Shaping a nanobody interface against a bacterial alpha-amylase

A surface that mixes oily side chains with charged ones poses a chemical problem: a binder must cover the nonpolar parts without stranding a charge away from water or a partner. This largely helical site on a bacterial alpha-amylase was such a surface, with leucines lying among arginines, aspartates and a glutamate.

Target sequence (possibly one domain of the enzyme): MSGLSLRATDLLRTQVGKLPAEAREEARKVLDLESRIAYILRSFLARRINTTRIRVHGDYHLGQVLYTGHDFVIIDFEGEPTRTLYERRLKRLAMRDVAGMLRSFSYASQAALRSQEAAKLPGLQAWARFWVDSVSAVFLKSYLATAGNASWVPQNQDDLELQLTTMLLEKALYELRYELNLRPDWVRIPLRGILDLVVPA

Starting nanobody: QVQLVESGGGLVRTGGSLRLSCAASGSIFTRRAMKWYRQAPGLQREWIATISGDGKVEYASSVEGRFTGSRENEETVYLYLNNLEPEDTAVYYCEVTLRLLGKSYWGQGTQVTVSS

Predicted starting complex, target first:
């Protein structure tokens, strides 16, 4: 059982009354799902997925990658995009780096919406969700096409699904603690991320 | 690894009712949308209902008003078939798709036969 889950949900529980009204309902849903969150994390540990470990990039996120409309390129430290560098870096990503990138798409979509008119937000949220799902699918397909045979990538699809789900959930729980402490008006992003993983539409 | 088992099919007269169930086991760790399909002899498989993770149900127009879906829990959904007609005769399948990877799992199907 992950100590991260207990720390995140304990913190949320103490602060739910202080959250903005729009976040409170989502927070209560996450708290109601605490046992299910723990079950998912325990299931990953019990599965003993057979992979090798590699160094985590640690900062692989949307700012390192440029989407060209159908593919991704890495912007090097000098800002020059290159498809060959993208493919070589993608080939070496740990699964945690993949989860981090997927989570960064969710943050980018919501950051783009923060200045928008409230009356337009329901429609824009639907388009943001579609964009996140589409970009995530493209990125994940690209990763698996390049690195799918690597020793650190589970070959069984059920194991891969569980590992990715677990790493996304861990990342979202980390984000929740971070936002609760530092940016409470951002807390809906990790809350929705957790709900989407545990009770997907 | 994921296994789906449909049950509840059978022979019923026109106007009758049946309850189908689909039970999932194995590697379903999240509450997934579960879908019902049917396949009549010689025809292509037809989507008939989707029961989302939160319990909301969408129906194909061909069955709306007669069929009712519900979710018992993470692993089990039902499809209530009411006012059955001979054209509802088919093998009924349930399906689940992995959220991130998109792999689909299907049950073996349960036969529904509606006699006149």
């Amino acid at each position: 059982m992950s100590g991260l889950s207990l720390r995140a949900t304990d913190l949320l529980r103490t602060q739910v009354g202080k959250l903005p009204a729009e976040a409170r309902e989502e927070a209560r849903k996450v708290l109601d799902l605490e046992s299910r969150i723990a079950y998912i994390l325990r299931s990953f540990l019990a599965r003993r997925i057979n992979t090798t470990r590699i160094r985590v990039h640690g900062d692989y996120h949307l700012g390192q990658v440029l989407y060209t409309g159908h593919d991704f390129v890495i912007i090097d430290f000098e800002g020059e995009p290159t498809r060959t560098l993208y493919e070589r870096r993608l080939k070496r990503l740990a699964m945690r780096d993949v989860a981090g990138m997927l989570r960064s798409f969710s943050y980018a979509s919501q950051a783009a919406l923060r200045s928008q008119e409230a009356a337009k937000l329901p429609g824009l949220q639907a388009w943001a969700r579609f964009w996140v799902d589409s970009v995530s699918a493209v990125f994940l397909k690209s990763y698996l096409a390049t690195a799918g045979n690597a020793s650190w990538v589970p070959q069984n699809q059920d194991d891969l699904e569980l590992q990715l789900t677990t790493m996304l959930l861990e990342k979202a729980l980390y984000e929740l603690r971070y936002e609760l402490n530092l940016r409470p008006d951002w807390v809906r992003i990790p809350l929705r991320g957790i709900l989407d993983l545990v009770v997907p539409a | 690894q994921v296994q789906l088992v449909e049950s509840g099919g059978g022979l019923v007269r026109t106007g009758g009712s049946l309850r189908l169930s689909c039970a999932a086991s194995g590697s379903i760790f999240t509450r997934r949308a579960m879908k019902w399909y049917r396949q009549a002899p010689g025809l292509q498989r037809e989507w008939i209902a989707t029961i989302s993770g939160d319990g909301k149900v969408e129906y194909a127009s061909s069955v709306e008003g007669r069929f009712t879906g519900s979710r018992e829990n993470e692993e089990t959904v039902y499809l209530y078939l009411n006012n059955l007609e001979p054209e509802d005769t088919a093998v009924y399948y349930c399906e689940v798709t992995l959220r991130l990877l998109g792999k689909s799992y299907w049950g073996q199907g349960t036969q529904v036969t509606v006699s006149s």

All structures and outcomes here were computed, and none was measured in a laboratory. A script chose the mutations, and each variant was made from and compared with the parent, the best design up to that point. Numbering is sequential along each chain and follows no antibody scheme; CDR1, CDR2 and CDR3 are the nanobody's binding loops.

Variant 1. Mutating the binder's Arg31 to Asn, Leu98 to Asn and Leu100 to Trp was predicted to destabilize the complex severely. In the parent, both CDR3 leucines rested against target Glu161, and Leu100 also reached target Leu164, Thr165 and Leu168, while Arg31 in CDR1 only grazed the surface. The variant could not be placed reliably. Lost nonpolar contact or crowding by tryptophan may have contributed, but the mutations were not separated.

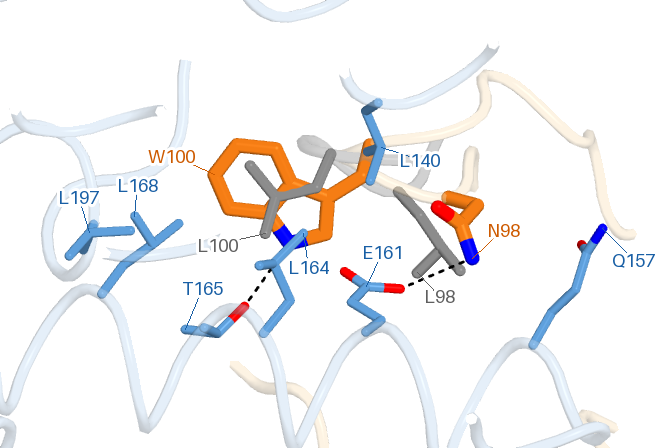
Leu100 to Trp and Leu98 to Asn, with old side chains in gray, new ones in orange, and target residues including Glu161, Leu164 and Leu168 in blue. The close-ups each come from a single predicted structure, whose polar contacts are dashed; some don't hold up in repeat predictions, and the text doesn't count them.

Variant 2. Leu98 to Gly, alone, reduced predicted binding. Glycine removed the side chain that had lain against target Glu161, and no dependable arrangement of the complex emerged. The leucine probably supplied useful packing, helped CDR3 hold its shape, or both.

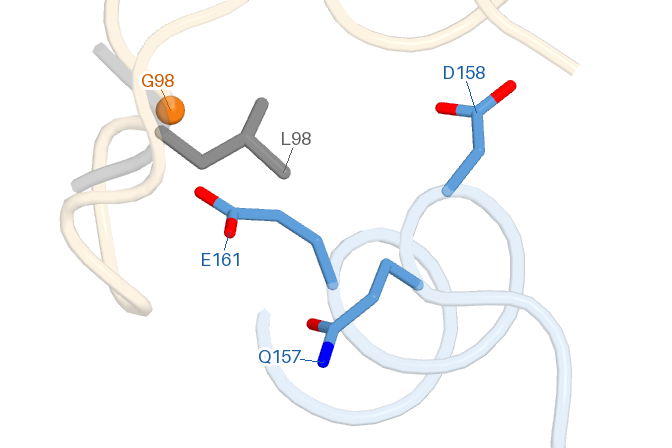
Leu98 to Gly beside target Gln157, Asp158 and Glu161.

Variant 3. With Phe29 to Leu, Leu98 to Ile and Leu101 to Ile, the nanobody was far less likely to bind, by the model. Phe29 in CDR1 had only brushed the target, whereas Leu98 met target Glu161 and Leu101 lay along target Gln157, Leu160 and Glu161. The new placement was uncertain. All the replacements were hydrophobic, suggesting that shape mattered as well as oiliness somewhere in this set.

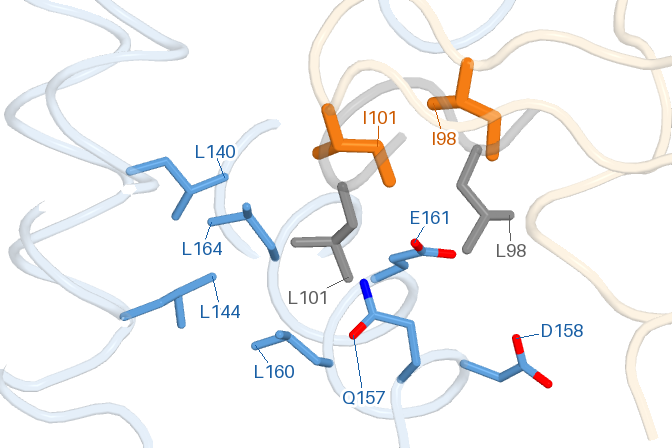
Leu101 to Ile and Leu98 to Ile near target Gln157, Leu160 and Glu161.

Variant 4. Thr30 to Phe, in CDR1, left predicted binding essentially unchanged. Threonine had touched target Ile40; phenylalanine kept that contact, reached target Leu162 and made a backbone hydrogen bond with target Arg36. The added contacts brought no evident advantage, and the mutation was not kept.

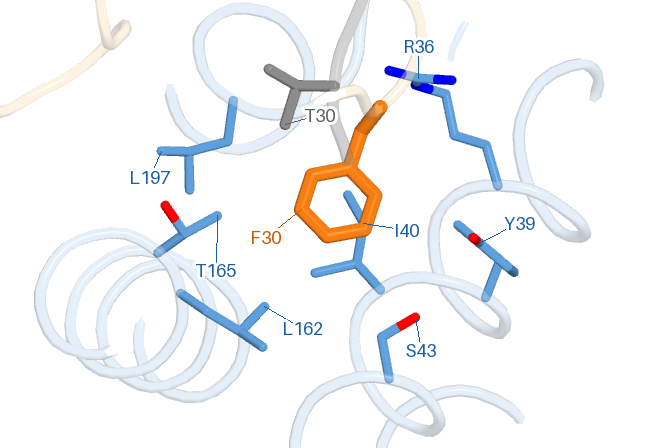
Thr30 to Phe among target Arg36, Ile40 and Leu162.

Variant 5. Thr30 to Tyr was expected neither to help nor to hurt. Tyrosine leaned on target Tyr39 instead of Ile40 and also formed a backbone hydrogen bond with target Arg36. Position 30 thus seemed to tolerate large rings without profiting from them, and the starting design remained the parent.

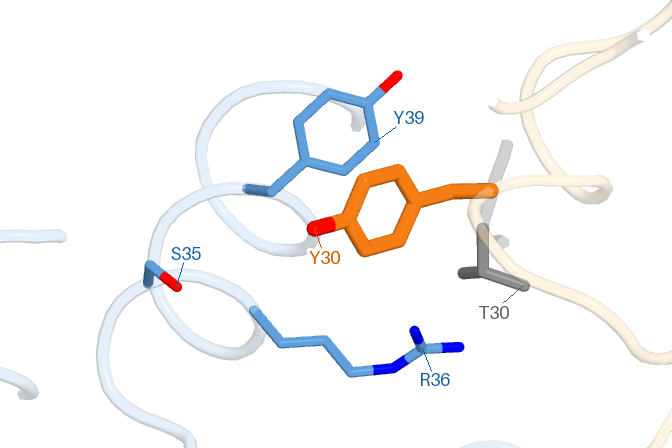
Thr30 to Tyr near target Ser35, Arg36 and Tyr39, with the old binder laid onto the new pose.

Variant 6. Ser27 to Asp, Arg32 to Tyr and Leu100 to Phe together improved predicted binding. In CDR1, serine's hydrogen bond to target Arg47 became a salt bridge, a pairing of opposite charges. Arg32 had scarcely reached target Pro200, but tyrosine lay against target Glu161 and hydrogen-bonded to it. In CDR3, Phe100 kept the backbone bond with Glu161 and extended across the target's leucine patch from Leu164 and Leu168 to Leu140. Each change made chemical sense, although none could be credited alone. All three were carried forward.

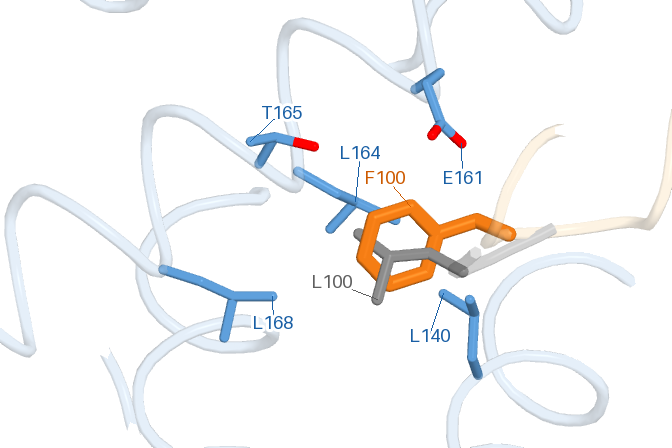
Leu100 to Phe with target Leu140, Glu161, Leu164, Thr165 and Leu168.

Variant 7. Ile28 to Pro, Leu101 to Gln and Lys103 to Asp gave a much poorer predicted binder. In the parent, Ile28 made a backbone hydrogen bond with target Arg36, Leu101 covered target Leu144, Gln157 and Leu160, and Lys103 paired with target Asp158. No trustworthy pose remained. Proline could have distorted CDR1, glutamine put a polar group beside leucines, and aspartate reversed a paired charge, so several explanations were plausible.

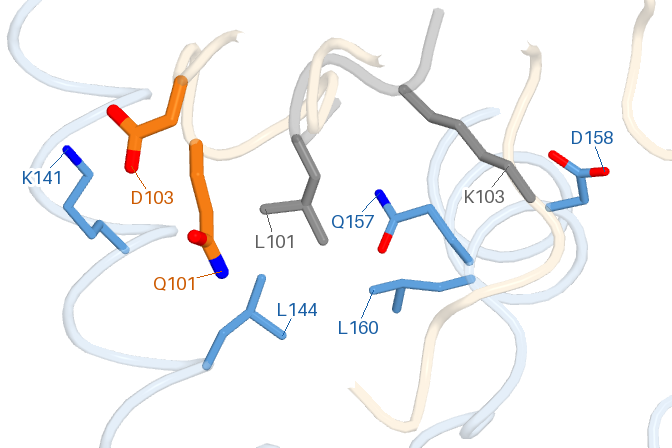
Leu101 to Gln and Lys103 to Asp near target Leu144, Gln157, Asp158 and Leu160.

Variant 8. Gly26 to Thr was predicted to destabilize the complex. This CDR1 glycine had no consistent target contact, and threonine only skimmed target Arg47 and Asp158. Yet the binder shifted: its Ile28 lost the bond with target Arg36, and its Phe29 left target Tyr39 and Ser43, although its Asp27 and Thr30 gained contacts. Glycine may have allowed a loop conformation that a branched side chain disfavored.

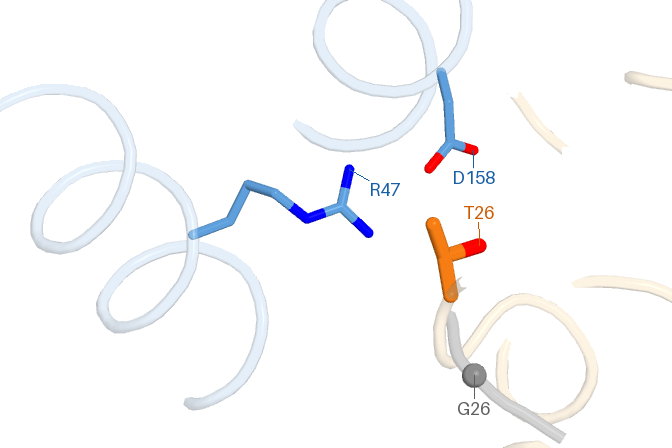
Gly26 to Thr beside target Arg47 and Asp158.

Variant 9. Thr30 to Val with Phe100 to Pro sharply reduced predicted binding. In this parent, Thr30 touched target Leu197 and Val198, while Phe100 covered the leucine patch and made its backbone bond with target Glu161. The variant had no reliable placement. Proline lacks both an aromatic ring and a backbone NH, making it the likelier cause, though valine was not tested alone.

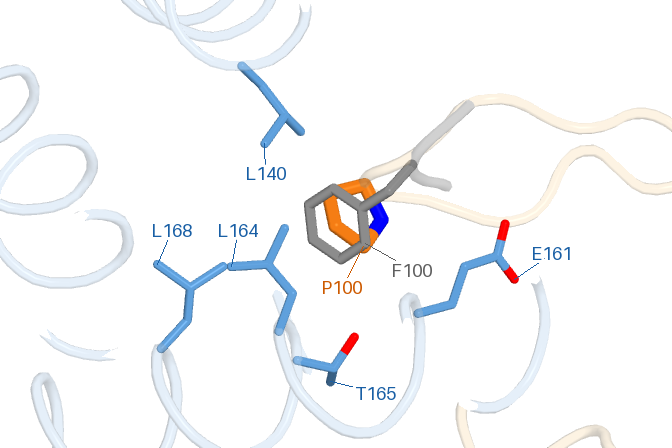
Phe100 to Pro facing target Leu140, Glu161, Leu164 and Leu168.

Variant 10. Phe29 to Asp was expected to hurt badly. In the parent, this CDR1 ring sat against target Tyr39, Ser43 and Leu162; with aspartate, the model found no convincing pose. A small charged group presumably lost that packing and was costly to withdraw from water into mostly nonpolar surroundings.

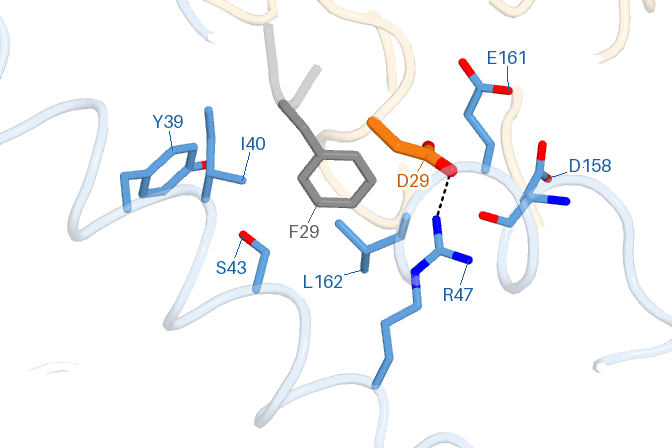
Phe29 to Asp among target Tyr39, Ser43 and Leu162.

Variant 11. Met34 to Lys made a better predicted binder and was carried forward. Neither residue, at the end of CDR1, kept any regular contact with the target. Elsewhere, binder Ile28 gained packing against target Tyr39 and Ile40, binder Gln1 gained a backbone hydrogen bond with target Asp158, and binder Phe29 left target Tyr39, Ser43 and Leu162. An indirect rearrangement of the loop was possible, but the contacts did not explain the gain.

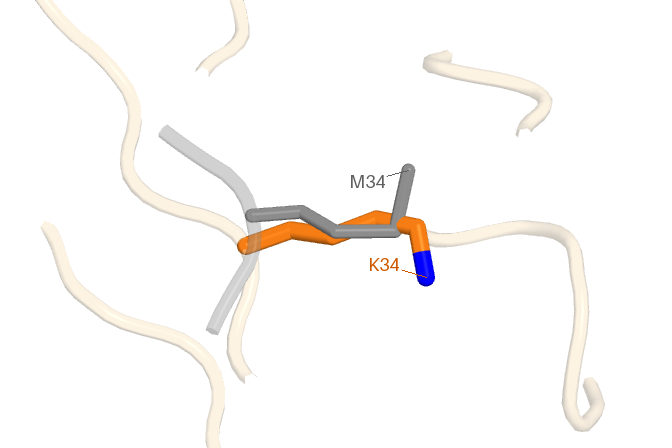
Met34 to Lys, with no target residue close enough to be drawn.

Variant 12. Ile28 to Leu, Tyr32 to Phe and Asp54 to Leu made binding much less likely, by the model. Leu28 kept most of isoleucine's contacts but lost target Thr165, and position 54 in CDR2 still touched target Val199. Phe32, lacking the hydroxyl, lost both the hydrogen bond and the packing with target Glu161, retaining only target Pro200. That loss was a reasonable suspect, although binder Gly53 also gave up a backbone bond to Pro200.

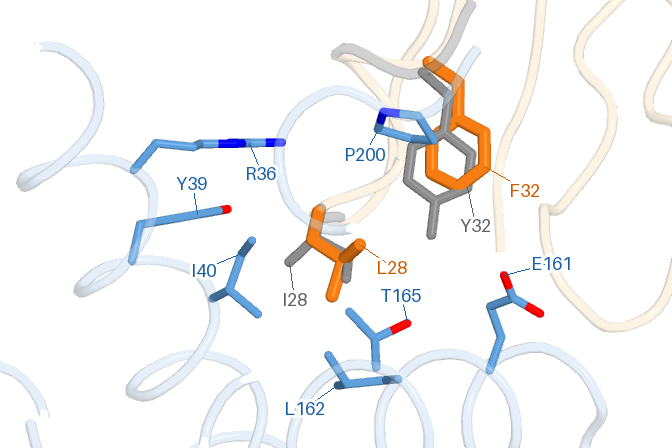
Ile28 to Leu and Tyr32 to Phe with target Tyr39, Ile40, Glu161, Thr165 and Pro200.

Variant 13. Arg31 to Tyr with Ser52 to Gly was predicted to stabilize the complex. Arg31 had lain against target Arg36, a like charge. The neutral ring kept that contact and spread onto target Ile40, Val198 and Pro200. In CDR2, position 52 went from marginal contact to no steady contact, while neighboring Gly53 switched its backbone hydrogen bond from target Pro200 to Arg36. The broader packing offered a plausible reason, but glycine may also have contributed. Both mutations entered the parent.

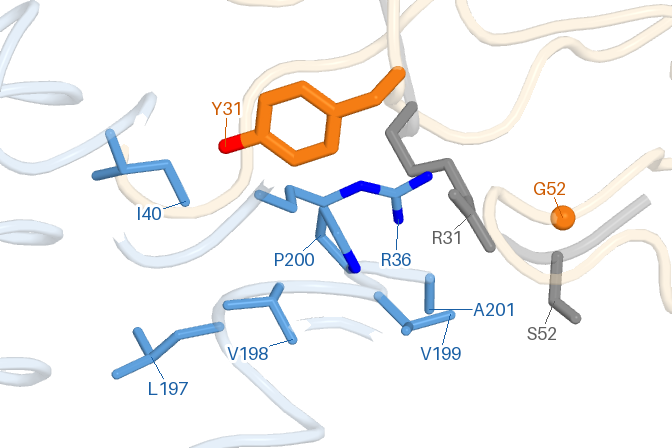
Arg31 to Tyr and Ser52 to Gly near target Arg36, Ile40, Val198 and Pro200.

Variant 14. Phe100 to Ile with Lys103 to Asp lowered predicted binding. Isoleucine preserved the backbone bond with target Glu161 but no longer reached target Leu140 or Thr165. Asp103 hydrogen-bonded to target Gln157, while lysine's salt bridge with target Asp158 disappeared. Thinner coverage of the leucine patch, the lost charge pair, or both could have accounted for the decline.

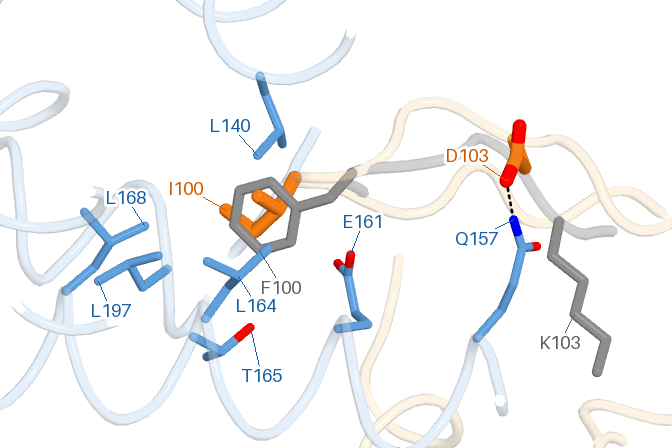
Phe100 to Ile and Lys103 to Asp with target Leu140, Gln157, Glu161 and Thr165.

Variant 15. Tyr31 to Asp produced a poorer predicted binder. Aspartate formed a salt bridge with target Arg36, but the packing against target Ile40, Val198 and Pro200 vanished, and the binder's framework residue Glu74 lost its own bridge to Arg36. This single mutation suggested that the ring's broad contact was worth more than a charge pair that merely replaced another.

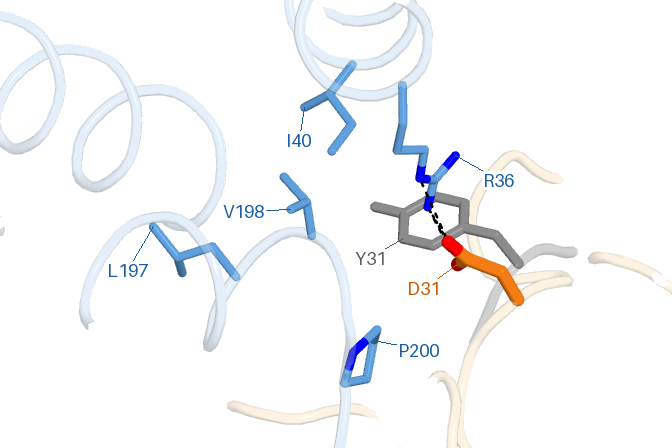
Tyr31 to Asp beside target Arg36, Ile40, Val198 and Pro200.

Variant 16. Tyr31 to Arg, Tyr32 to Asn and Phe100 to Leu were predicted to destabilize the complex greatly. Arg31 traded tyrosine's broad footprint for target Val199 alone, Asn32 did not reach target Glu161, and Leu100 fell short of target Leu140. The result fitted a role for these aromatic side chains without showing which mattered most.

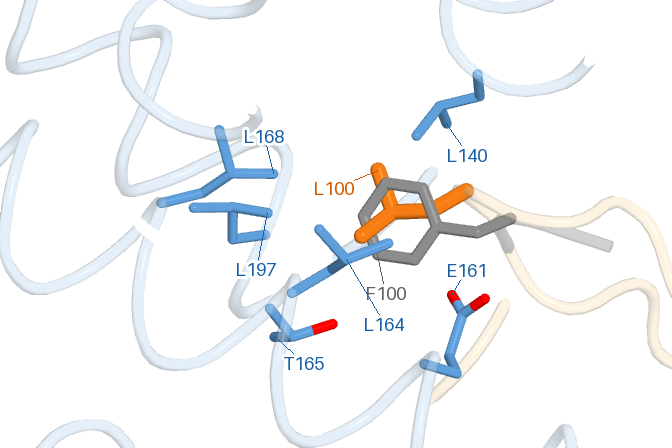
Phe100 to Leu facing target Leu140, Glu161, Leu164 and Leu168.

Variant 17. Ile28 to Leu with Tyr32 to Phe cut predicted binding steeply. Leu28 kept target Leu162 but lost target Tyr39 and Ser43, and Phe32 again let go of target Glu161. The pair from variant 12 was therefore damaging in this parent without any mutation at position 54. Moving a methyl branch and removing a hydroxyl sufficed, although their shares remained unknown.

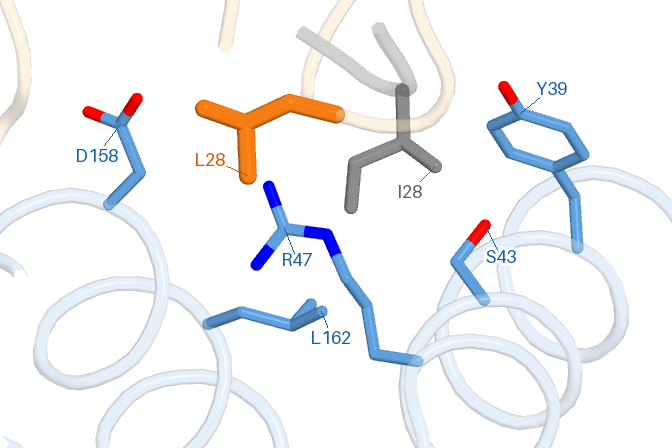
Ile28 to Leu near target Tyr39, Ser43 and Leu162.

Variant 18. Gly53 to Glu, Leu98 to Arg and Leu101 to Trp were expected to hurt severely. Gly53 had made a backbone bond with target Arg36, Leu98 had rested on target Asp158 and Glu161, and Leu101 on target Leu144, Gln157 and Leu160. Although the new charges looked complementary to their neighbors, the complex could not be modelled with confidence. Every replacement was larger, so crowding was one possible cause.

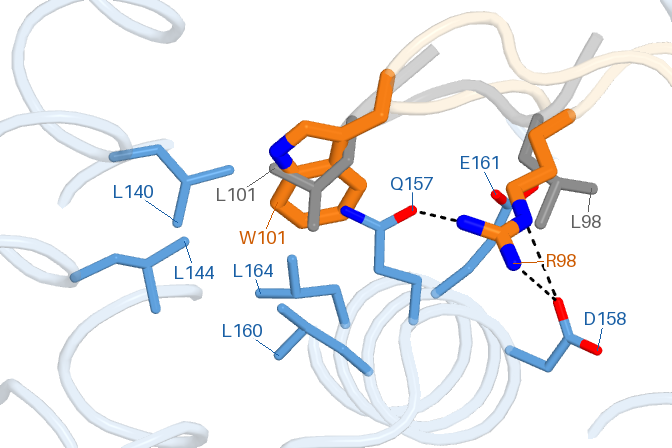
Leu101 to Trp and Leu98 to Arg near target Leu144, Asp158, Leu160 and Glu161.

The best design overall was variant 13, a far better predicted binder than the start. It carried Ser27 to Asp, Arg31 to Tyr, Arg32 to Tyr, Met34 to Lys, Ser52 to Gly and Leu100 to Phe.

Final nanobody: QVQLVESGGGLVRTGGSLRLSCAASGDIFTYYAKKWYRQAPGLQREWIATIGGDGKVEYASSVEGRFTGSRENEETVYLYLNNLEPEDTAVYYCEVTLRFLGKSYWGQGTQVTVSS

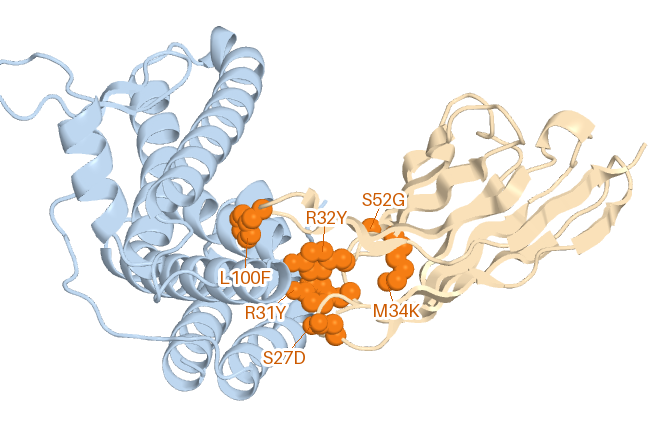
The whole final complex, with the target in pale blue, the binder in pale orange and side chains that differ from the start as orange spheres.

The predictions favored a binder that surrounded target Glu161 and covered the nonpolar patches nearby. In CDR3, that meant an aromatic Phe100 over target Leu140, Leu164 and Leu168, leucines at 98 and 101, and backbone hydrogen bonds from Arg99 and Phe100 to target Glu161. In CDR1, it meant a branched Ile28 against target Tyr39 and Leu162, a hydrophobic Phe29, a Tyr31 ring spanning target Ile40 and Pro200, and a Tyr32 able to hydrogen-bond to target Glu161. Around these, binder Asp27, Glu74 and Lys103 paired with target Arg47, Arg36 and Asp158, respectively. Binder Lys34 was favored for unclear reasons, and position 30 tolerated aromatic rings in the starting design.

The clearest things to avoid, judging by single mutations, were aspartate at binder position 29 or 31, glycine at 98 and threonine at 26. Combined mutations also argued, less specifically, against proline in the contact loops, reversing the charge at 103, and assuming that a similar side chain would do at 28, 32, 98 or 101.